# Designing a small binder for a cupin domain

Our target is a cupin domain-containing protein from Rhodanobacteraceae. The site is mostly β-strand, with hydrophobic side chains lying among polar and charged ones, and our 63-residue minibinder lays two helices across it. Every structure and outcome here comes from prediction rather than experiment.

The target sequence: MKIGARFRSILALAASPAIAAGAGGAPPAPHPAPMSAAVSRIELEHSDVPGTDMETRIYLITFAPGTAAPLHHHPVEGIGYIVEGRARSAFGTAAPVTLVAGQGFRDQAMTAHTVFANADARKPLKFLVAYTVRKGTPVMEVP

The starting binder: SKAETQRRIRLISHIIKVLTQLLRKLEARAEGLGAPTDEDAEIMDITRQILRHFKKLRARLAA

Predicted starting complex, target first:
């Protein structure tokens, strides 16, 4: 069984900037690729929820120093854990909070994720997040 | 609420199951190769750390 091969199949999440580091719909060839190369997103594993059309997907995500995600939302709740570094995160109009290594967090469903960024200018942010979604559907959407 | 807590326990339990499956797969690959690759070893260490976190979270929710 090839665990590494499964890491690649989740590239179908078109809203993910990490795998689009190859700069598909990116600016013209003479320009550098967008900051999408600053985000790595790997699906570590997935499993079906028995008796449903749902699956749980688990991602390991790395943001280079100074990287921020665009405004987005999640169709379903995410349950996460900060492995390394510091993140700033805010939903809706709430003030951003800082999440640090060793801390769990939740991504709110159907609520604007207005801030999510590596809070450190020098060190990477690495975190895990799990979503339980209907098979074939995205875990984040850009408005 | 008690219903919301039970829902979270079920979600976390499934996450623990999925992470355990991943760890089993990586352990089997390492055994077949004689040692884990550097990448697999890093992922195994991360997975063990996160399993400890989610198991503690589940225990707190069930208390």
């Amino acid at each position: 069984m090839k665990i590494g091969a499964r890491f690649r199949s989740i590239l179908a999440l078109a809203a993910s900037p990490a795998i689009a580091a190859g700069a598909g719909g990116a600016p013209p060839a003479p320009h550098p690729a967008p900051m999408s190369a600053a985000v790595s997103r790997i699906e570590l594993e997935h499993s079906d929820v028995p008796g449903t059309d749902m699956e749980t997907r688990i991602y390991l995500i790395t943001f280079a120093p100074g990287t921020a995600a665009p405004l987005h939302h999640h169709p379903v709740e995410g349950i996460g854990y900060i492995v390394e570094g510091r993140a700033r995160s805010a939903f809706g109009t709430a003030a951003p909070v800082t999440l640090v290594a060793g801390q769990g967090f939740r991504d709110q469903a159907m609520t604007a994720h207005t801030v999510f960024a590596n809070a450190d200018a020098r060190k990477p942010l690495k975190f895990l997040v799990a979503y339980t979604v209907r098979k074939g559907t995205p875990v984040m959407e850009v408005p | 609420s008690k219903a919301e807590t039970q829902r979270r326990i079920r979600l976390i339990s499934h996450i623990i199951k999925v992470l355990t499956q991943l760890l089993r797969k990586l352990e089997a690959r390492a055994e077949g190769l004689g040692a884990p690759t550097d990448e697999d070893a890093e992922i195994m260490d991360i997975t063990r750390q996160i399993l400890r976190h989610f198991k503690k979270l589940r225990a707190r929710l069930a208390a």

We compare each mutant with the working design, the best one so far. Substitutions are always in the binder.

## Arg7→Met, Arg8→Ser and Gln49→Met

On the first helix, Arg7 forms a salt bridge with target Glu77, and both arginines sit near target Arg106. On the second, Gln49 packs against target Tyr81 and hydrogen-bonds to it. Against the working design, this mutant is at a disadvantage in predicted binding.

Ser8 gains a hydrogen bond to Arg106, but Met7 makes no steady contact and Met49 keeps only the packing. The lost polar contacts may matter, though we cannot single out one substitution.

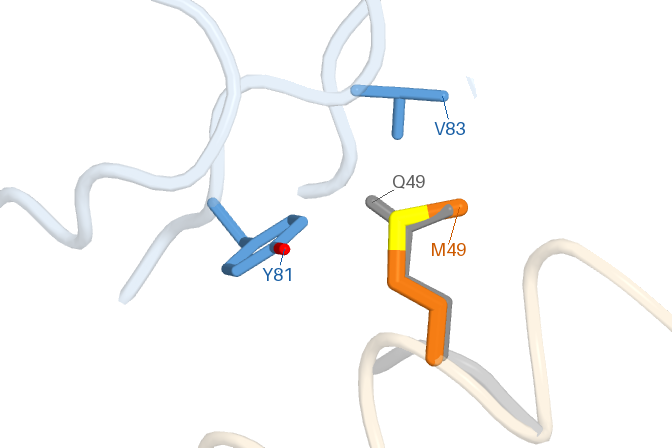
Gln49→Met beside target Tyr81 and Val83, with the old side chain gray, the new one orange and target residues blue. The close-ups each come from a single predicted structure, whose polar contacts are dashed; the text counts only contacts that most of the models share.

## Arg8→Leu

Now Arg8 changes alone, removing a positive charge near target Arg106. When we evaluate it, the substitution hurts predicted binding.

Leu8 only grazes Arg106, and binder His14 loses contacts with target Ser47 and Asp48. Any relief from repulsion seems insufficient to compensate.

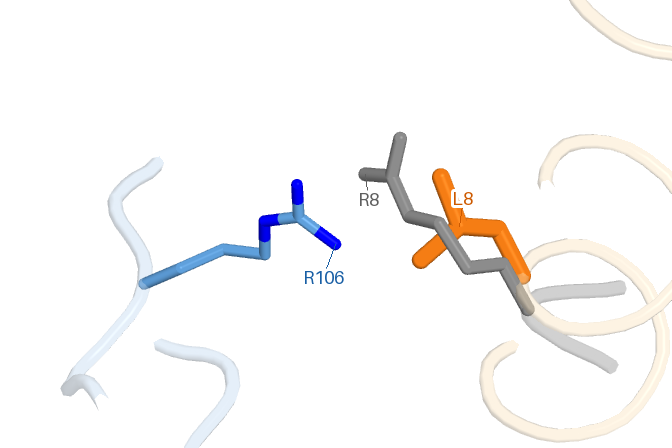
Arg8→Leu beside target Arg106.

## Lys17→Tyr and Ala59→Lys

These residues sit one on each helix, and neither has a steady target contact. The mutant's modelled grip is tighter than before, so it becomes our working design.

Tyr17 brushes target Ser47, Lys59 makes no lasting contact, and binder Arg8 now packs against target Arg106. Such modest changes don't clearly explain the gain.

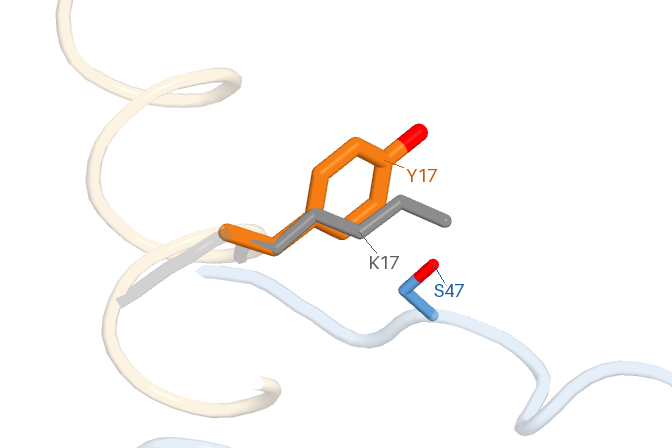
Lys17→Tyr beside target Ser47.

## Arg8→Leu with Tyr17 and Lys59 in place

We replace Arg8 again, this time where it packs against target Arg106. The sequence containing leucine is predicted to bind much more loosely.

Leu8 also packs against Arg106, so the contacts leave this large drop unexplained.

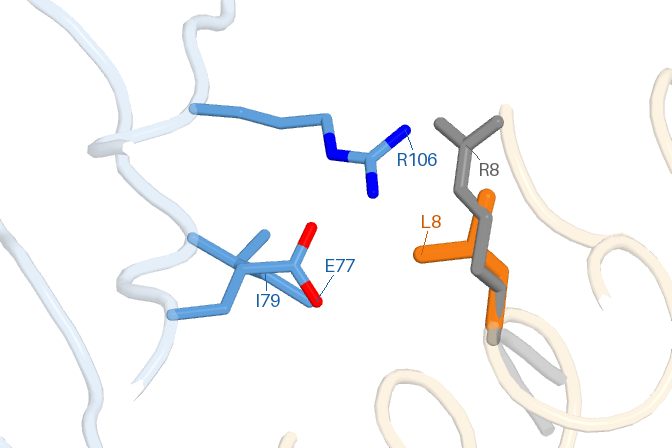
Arg8→Leu near target Glu77, Ile79 and Arg106.

## Ile43→Val

Ile43, on the second helix, rests against target Leu44. The thing to know about valine here is that it greatly weakens the predicted interaction.

One carbon smaller, Val43 scarcely reaches Leu44, and binder Arg8 stops packing against target Arg106. This hydrophobic contact probably needs isoleucine's reach.

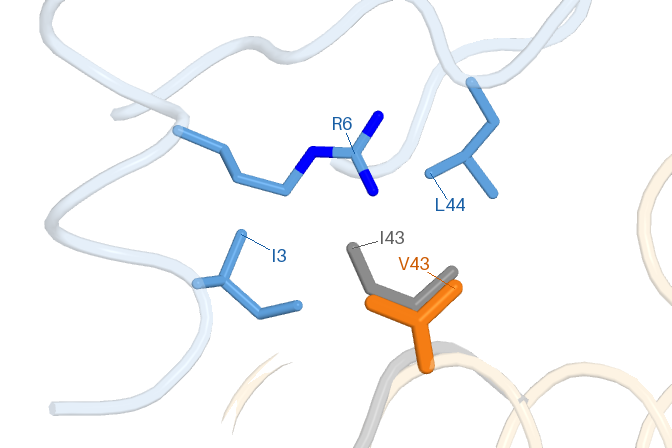
Ile43→Val near target Ile3, Arg6 and Leu44.

## Gln49→Arg

Gln49 packs against target Tyr81 and hydrogen-bonds to it. Introduced into this binder, arginine improves predicted binding, and we carry it forward.

Arg49 only skims target Tyr81 and Val83, while binder Leu11 picks up target Thr132. The benefit may be indirect, since the hydrogen bond is gone.

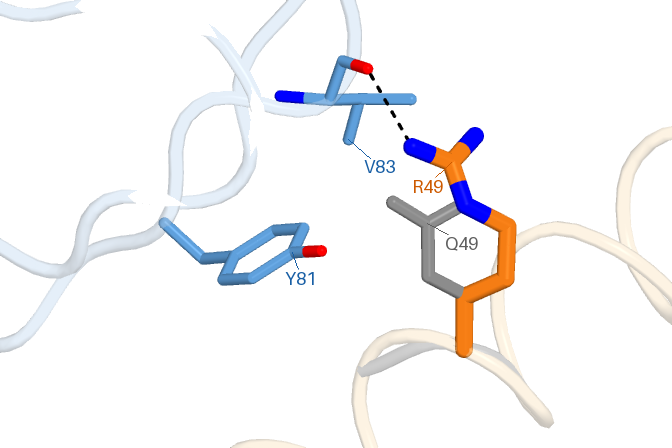
Gln49→Arg beside target Tyr81 and Val83.

## His14→Asp and Ile50→Phe

His14, on the first helix, packs against target Ser47 and Val49 and hydrogen-bonds to Thr56 and the Asp48 backbone. Ile50, on the second, lies against target Tyr81 and Leu128. In predicted binding, the working design wins by a wide margin.

The mutant cannot be placed reliably, so we have no contacts to read. Burying aspartate's charge or fitting phenylalanine's bulk could each be costly.

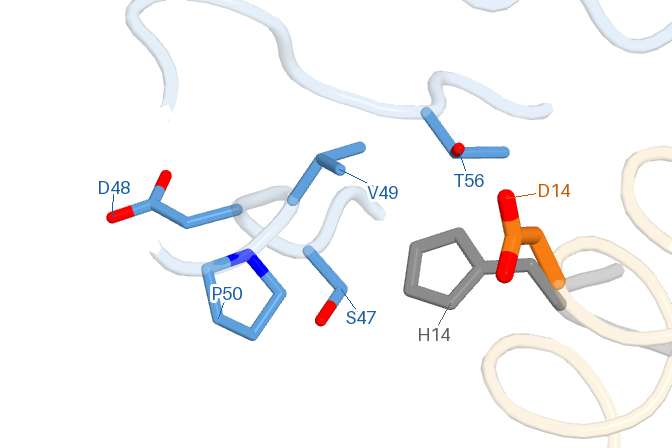
His14→Asp near target Ser47, Asp48, Val49 and Thr56.

## His14→Thr and Ile50→Met

The same positions change, with His14's hydrogen bonds and Ile50's packing in play. On evaluation, this pair badly hurts predicted binding.

The binder shifts. Met50 still meets target Tyr81 and Leu128, but Thr14 merely packs against target Thr56. Losing histidine's network is a plausible cause, although the pair cannot be separated.

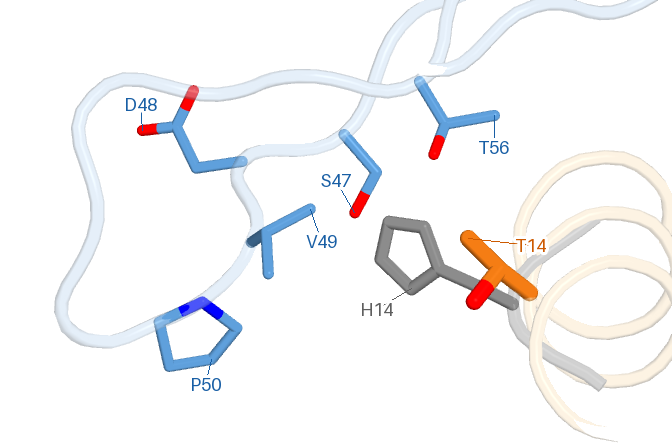
His14→Thr near target Ser47, Asp48, Val49 and Thr56.

## Gln21→Arg

Gln21, on the first helix, has no steady partner on the target. With arginine, the modelled grip is about as tight as before, and we keep glutamine.

Arg21 forms a salt bridge with target Glu45 and hydrogen-bonds to Ser47 and the His46 backbone. These bonds may only repay the cost of displacing water and restraining a flexible side chain.

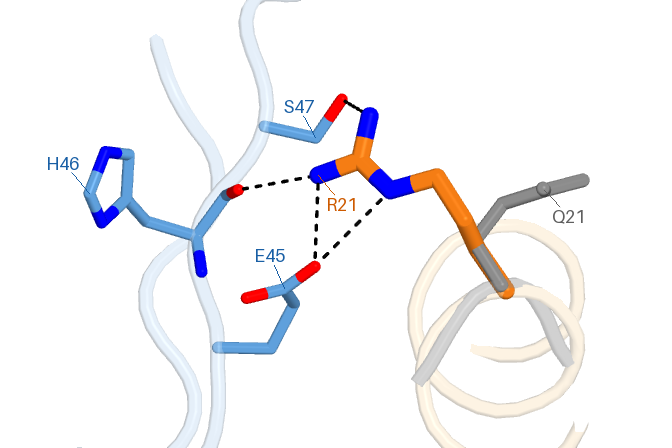
Gln21→Arg beside target Glu45, His46 and Ser47.

## Ile43→Met

We return to Ile43 and its contact with target Leu44. The sequence containing methionine is expected to bind far more loosely.

Met43 packs against target Leu60 instead. Taken with valine, this suggests that hydrophobicity is not enough, and that shape matters.

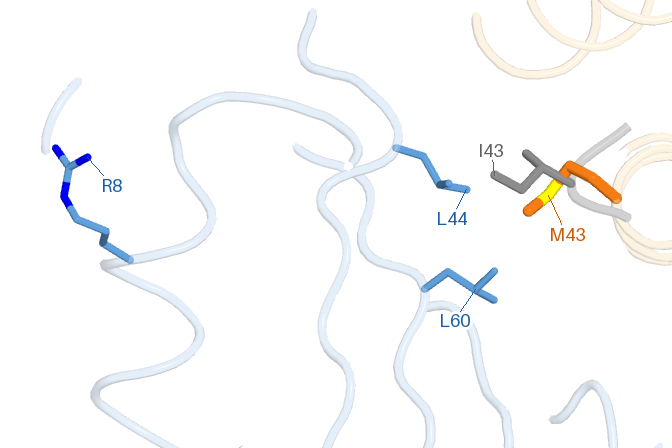
Ile43→Met near target Arg8, Leu44 and Leu60.

## Lys25→Arg and Ile43→Leu

Lys25, on the first helix, forms a salt bridge with target Glu45, while Ile43 meets target Leu44. What we learn is that this pair weakens the predicted interaction.

Both contacts survive, and Arg25 also reaches target Met1. However, binder His14 loses its bond to the target's Asp48 backbone and gains one to Ser47. Either substitution might subtly alter how the helices sit.

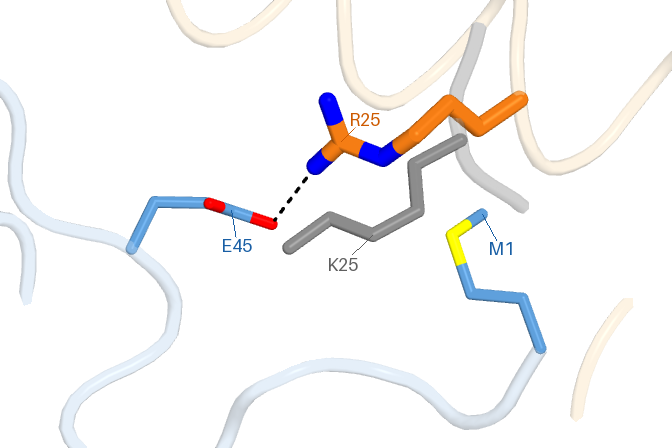
Lys25→Arg beside target Met1 and Glu45.

## Arg49→Gln, Ile50→Ala and Leu57→Gln

All three lie on the second helix. Arg49 skims target Tyr81 and Val83, Ile50 packs against Tyr81 and Leu128, and Leu57 has no steady contact. Introduced together, they improve predicted binding and give us a new working design.

Gln49 recovers its hydrogen bond and packing with Tyr81. Ala50 makes little contact, and Gln57 grazes target Ile79. Binder Val18 adds target His46 and Thr56, and binder Phe54 adds target Gly80. Perhaps the smaller residue at 50 lets the helices settle, but credit belongs to the trio.

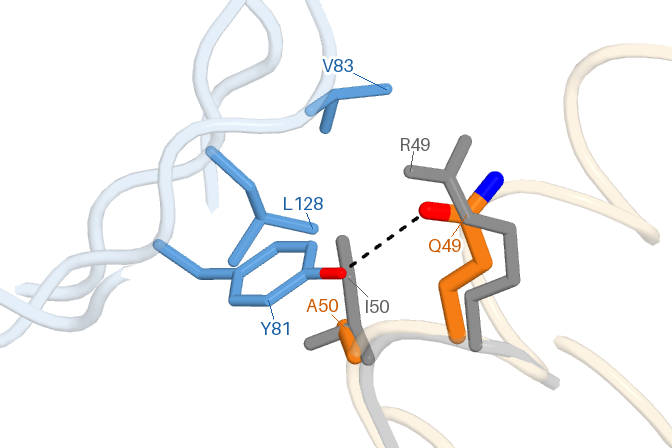
Ile50→Ala and Arg49→Gln near target Tyr81, Val83 and Leu128.

## His14→Val and Leu22→Tyr

His14 holds its network around target Ser47 and Thr56. Further along that helix, Leu22 packs against target Leu44 and Glu45. The working design has a large advantage in predicted binding.

Tyr22 keeps both partners, but binder Ile43 loses Leu44. Val14 only packs against Thr56, and its side chain cannot hydrogen-bond. Either loss could contribute.

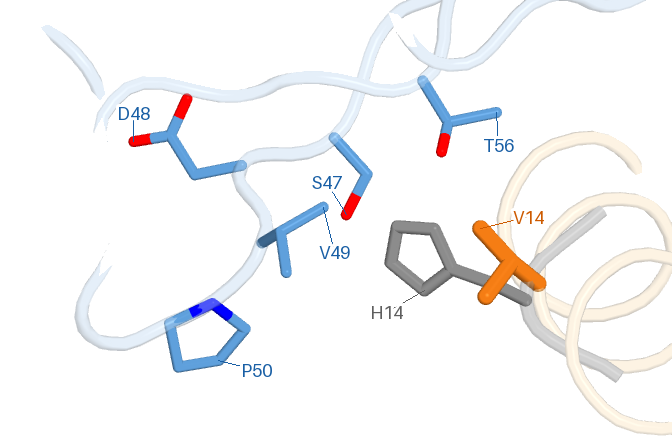
His14→Val near target Ser47, Asp48, Val49 and Thr56.

## Ile15→Lys

Ile15, on the first helix, packs against target Ile79 and Ala130. Evaluated alone, lysine neither clearly helps nor hurts predicted binding, so isoleucine stays.

Lys15 retains both contacts, adds target Thr56 and Tyr131, and hydrogen-bonds to Thr132. Its carbon chain probably stands in for isoleucine while its charged tip finds a polar partner.

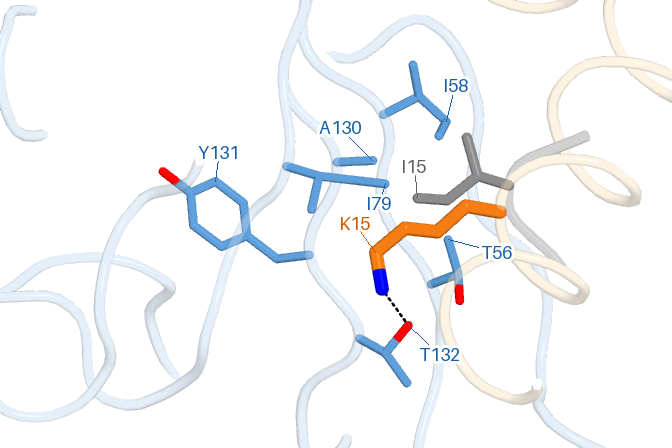
Ile15→Lys near target Ile79, Ala130, Tyr131 and Thr132.

## Arg8→Gly, Val18→His and Glu42→Ser

In this working design, Arg8 forms a salt bridge with target Glu77, as Glu42 does with target Lys126. Val18 nestles among target Glu45, His46, Ser47, Thr56 and Ile58. The mutant's modelled grip is much looser.

Both salt bridges disappear, and His18 contacts only Ser47, with packing and a hydrogen bond. Glycine can also destabilize a helix, so several causes are plausible.

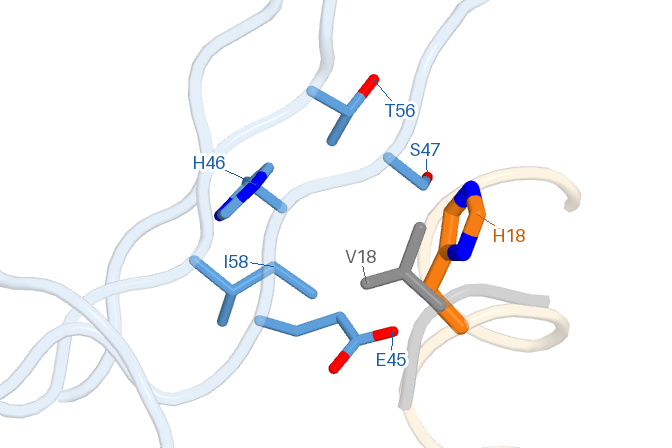
Val18→His among target Glu45, His46, Ser47, Thr56 and Ile58.

## Leu19→Tyr and Leu22→Arg

On the first helix, Leu19 touches target Ile58, and Leu22 touches target Leu44 and Glu45. The sequence containing both substitutions is predicted to bind about as tightly, and we leave it aside.

Both residues keep their partners. Tyr19 adds target Leu128, which binder Phe54 loses, and Arg22 hydrogen-bonds to the Leu44 backbone. Gains and losses may cancel.

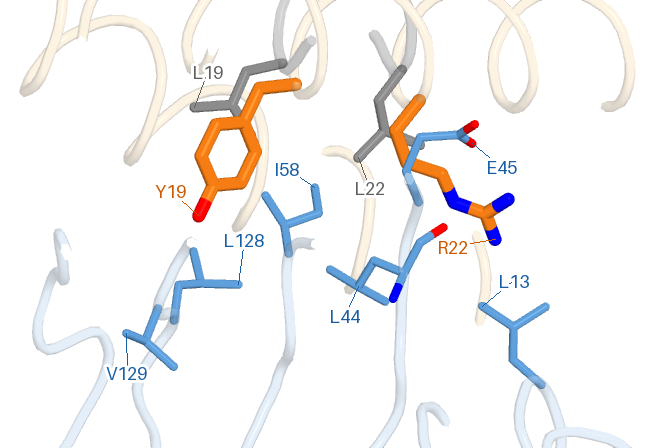
Leu19→Tyr and Leu22→Arg near target Leu44, Glu45, Ile58 and Leu128.

## Arg8→Leu and Gly32→Ala

Arg8 pairs with target Glu77 close to Arg106, while Gly32, also on the first helix, has no steady contact. Here the substitutions leave the predicted interaction essentially alone, and the working design stands.

Leu8 packs against target Ile79 and Arg106, binder Glu4 forms a salt bridge with Arg106, and Ala32 stays off the interface. The new contacts, or alanine's preference for helices, may offset losing arginine. Leucine's earlier cost therefore seems to depend on context.

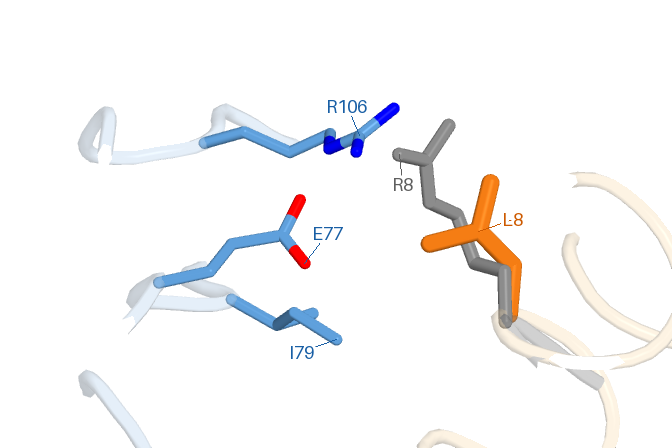
Arg8→Leu near target Glu77, Ile79 and Arg106.

## The resulting binder

Our best design carries Lys17→Tyr, Ile50→Ala, Leu57→Gln and Ala59→Lys, with position 49 back to glutamine. Its interface is confidently modelled, and its predicted binding is far better than at the start.

Its sequence: SKAETQRRIRLISHIIYVLTQLLRKLEARAEGLGAPTDEDAEIMDITRQALRHFKKQRKRLAA

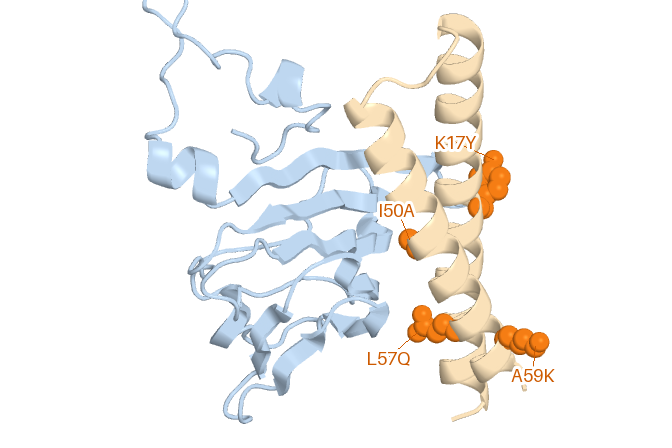
The whole final complex, with the target pale blue, the binder pale orange and side chains that differ from the start as orange spheres.

## What this target wants

The predictions favor a closely fitted hydrophobic face. Binder Leu11, Ile12, Ile15 and Phe54 cover target Ile79, Val18 and Leu19 meet Ile58, and Ile46 meets Leu60 and Val83. Against target Leu44, they favor isoleucine at binder position 43 and disfavor valine and methionine. Binder positions 15, 19 and 22 tolerate some longer, more polar side chains that preserve packing.

They also favor keeping binder His14, which both packs and hydrogen-bonds, although its failed replacements always came with another change. Beside target Tyr81, they prefer Gln49 with a small Ala50, in the company of Gln57.

Around this face, the favored design pairs Arg7 and Arg8 with target Glu77, Lys25 with target Glu45, and Glu42 with target Lys126. The predictions caution against removing Arg8 just because a like charge is nearby, and against assuming that extra contacts mean tighter binding.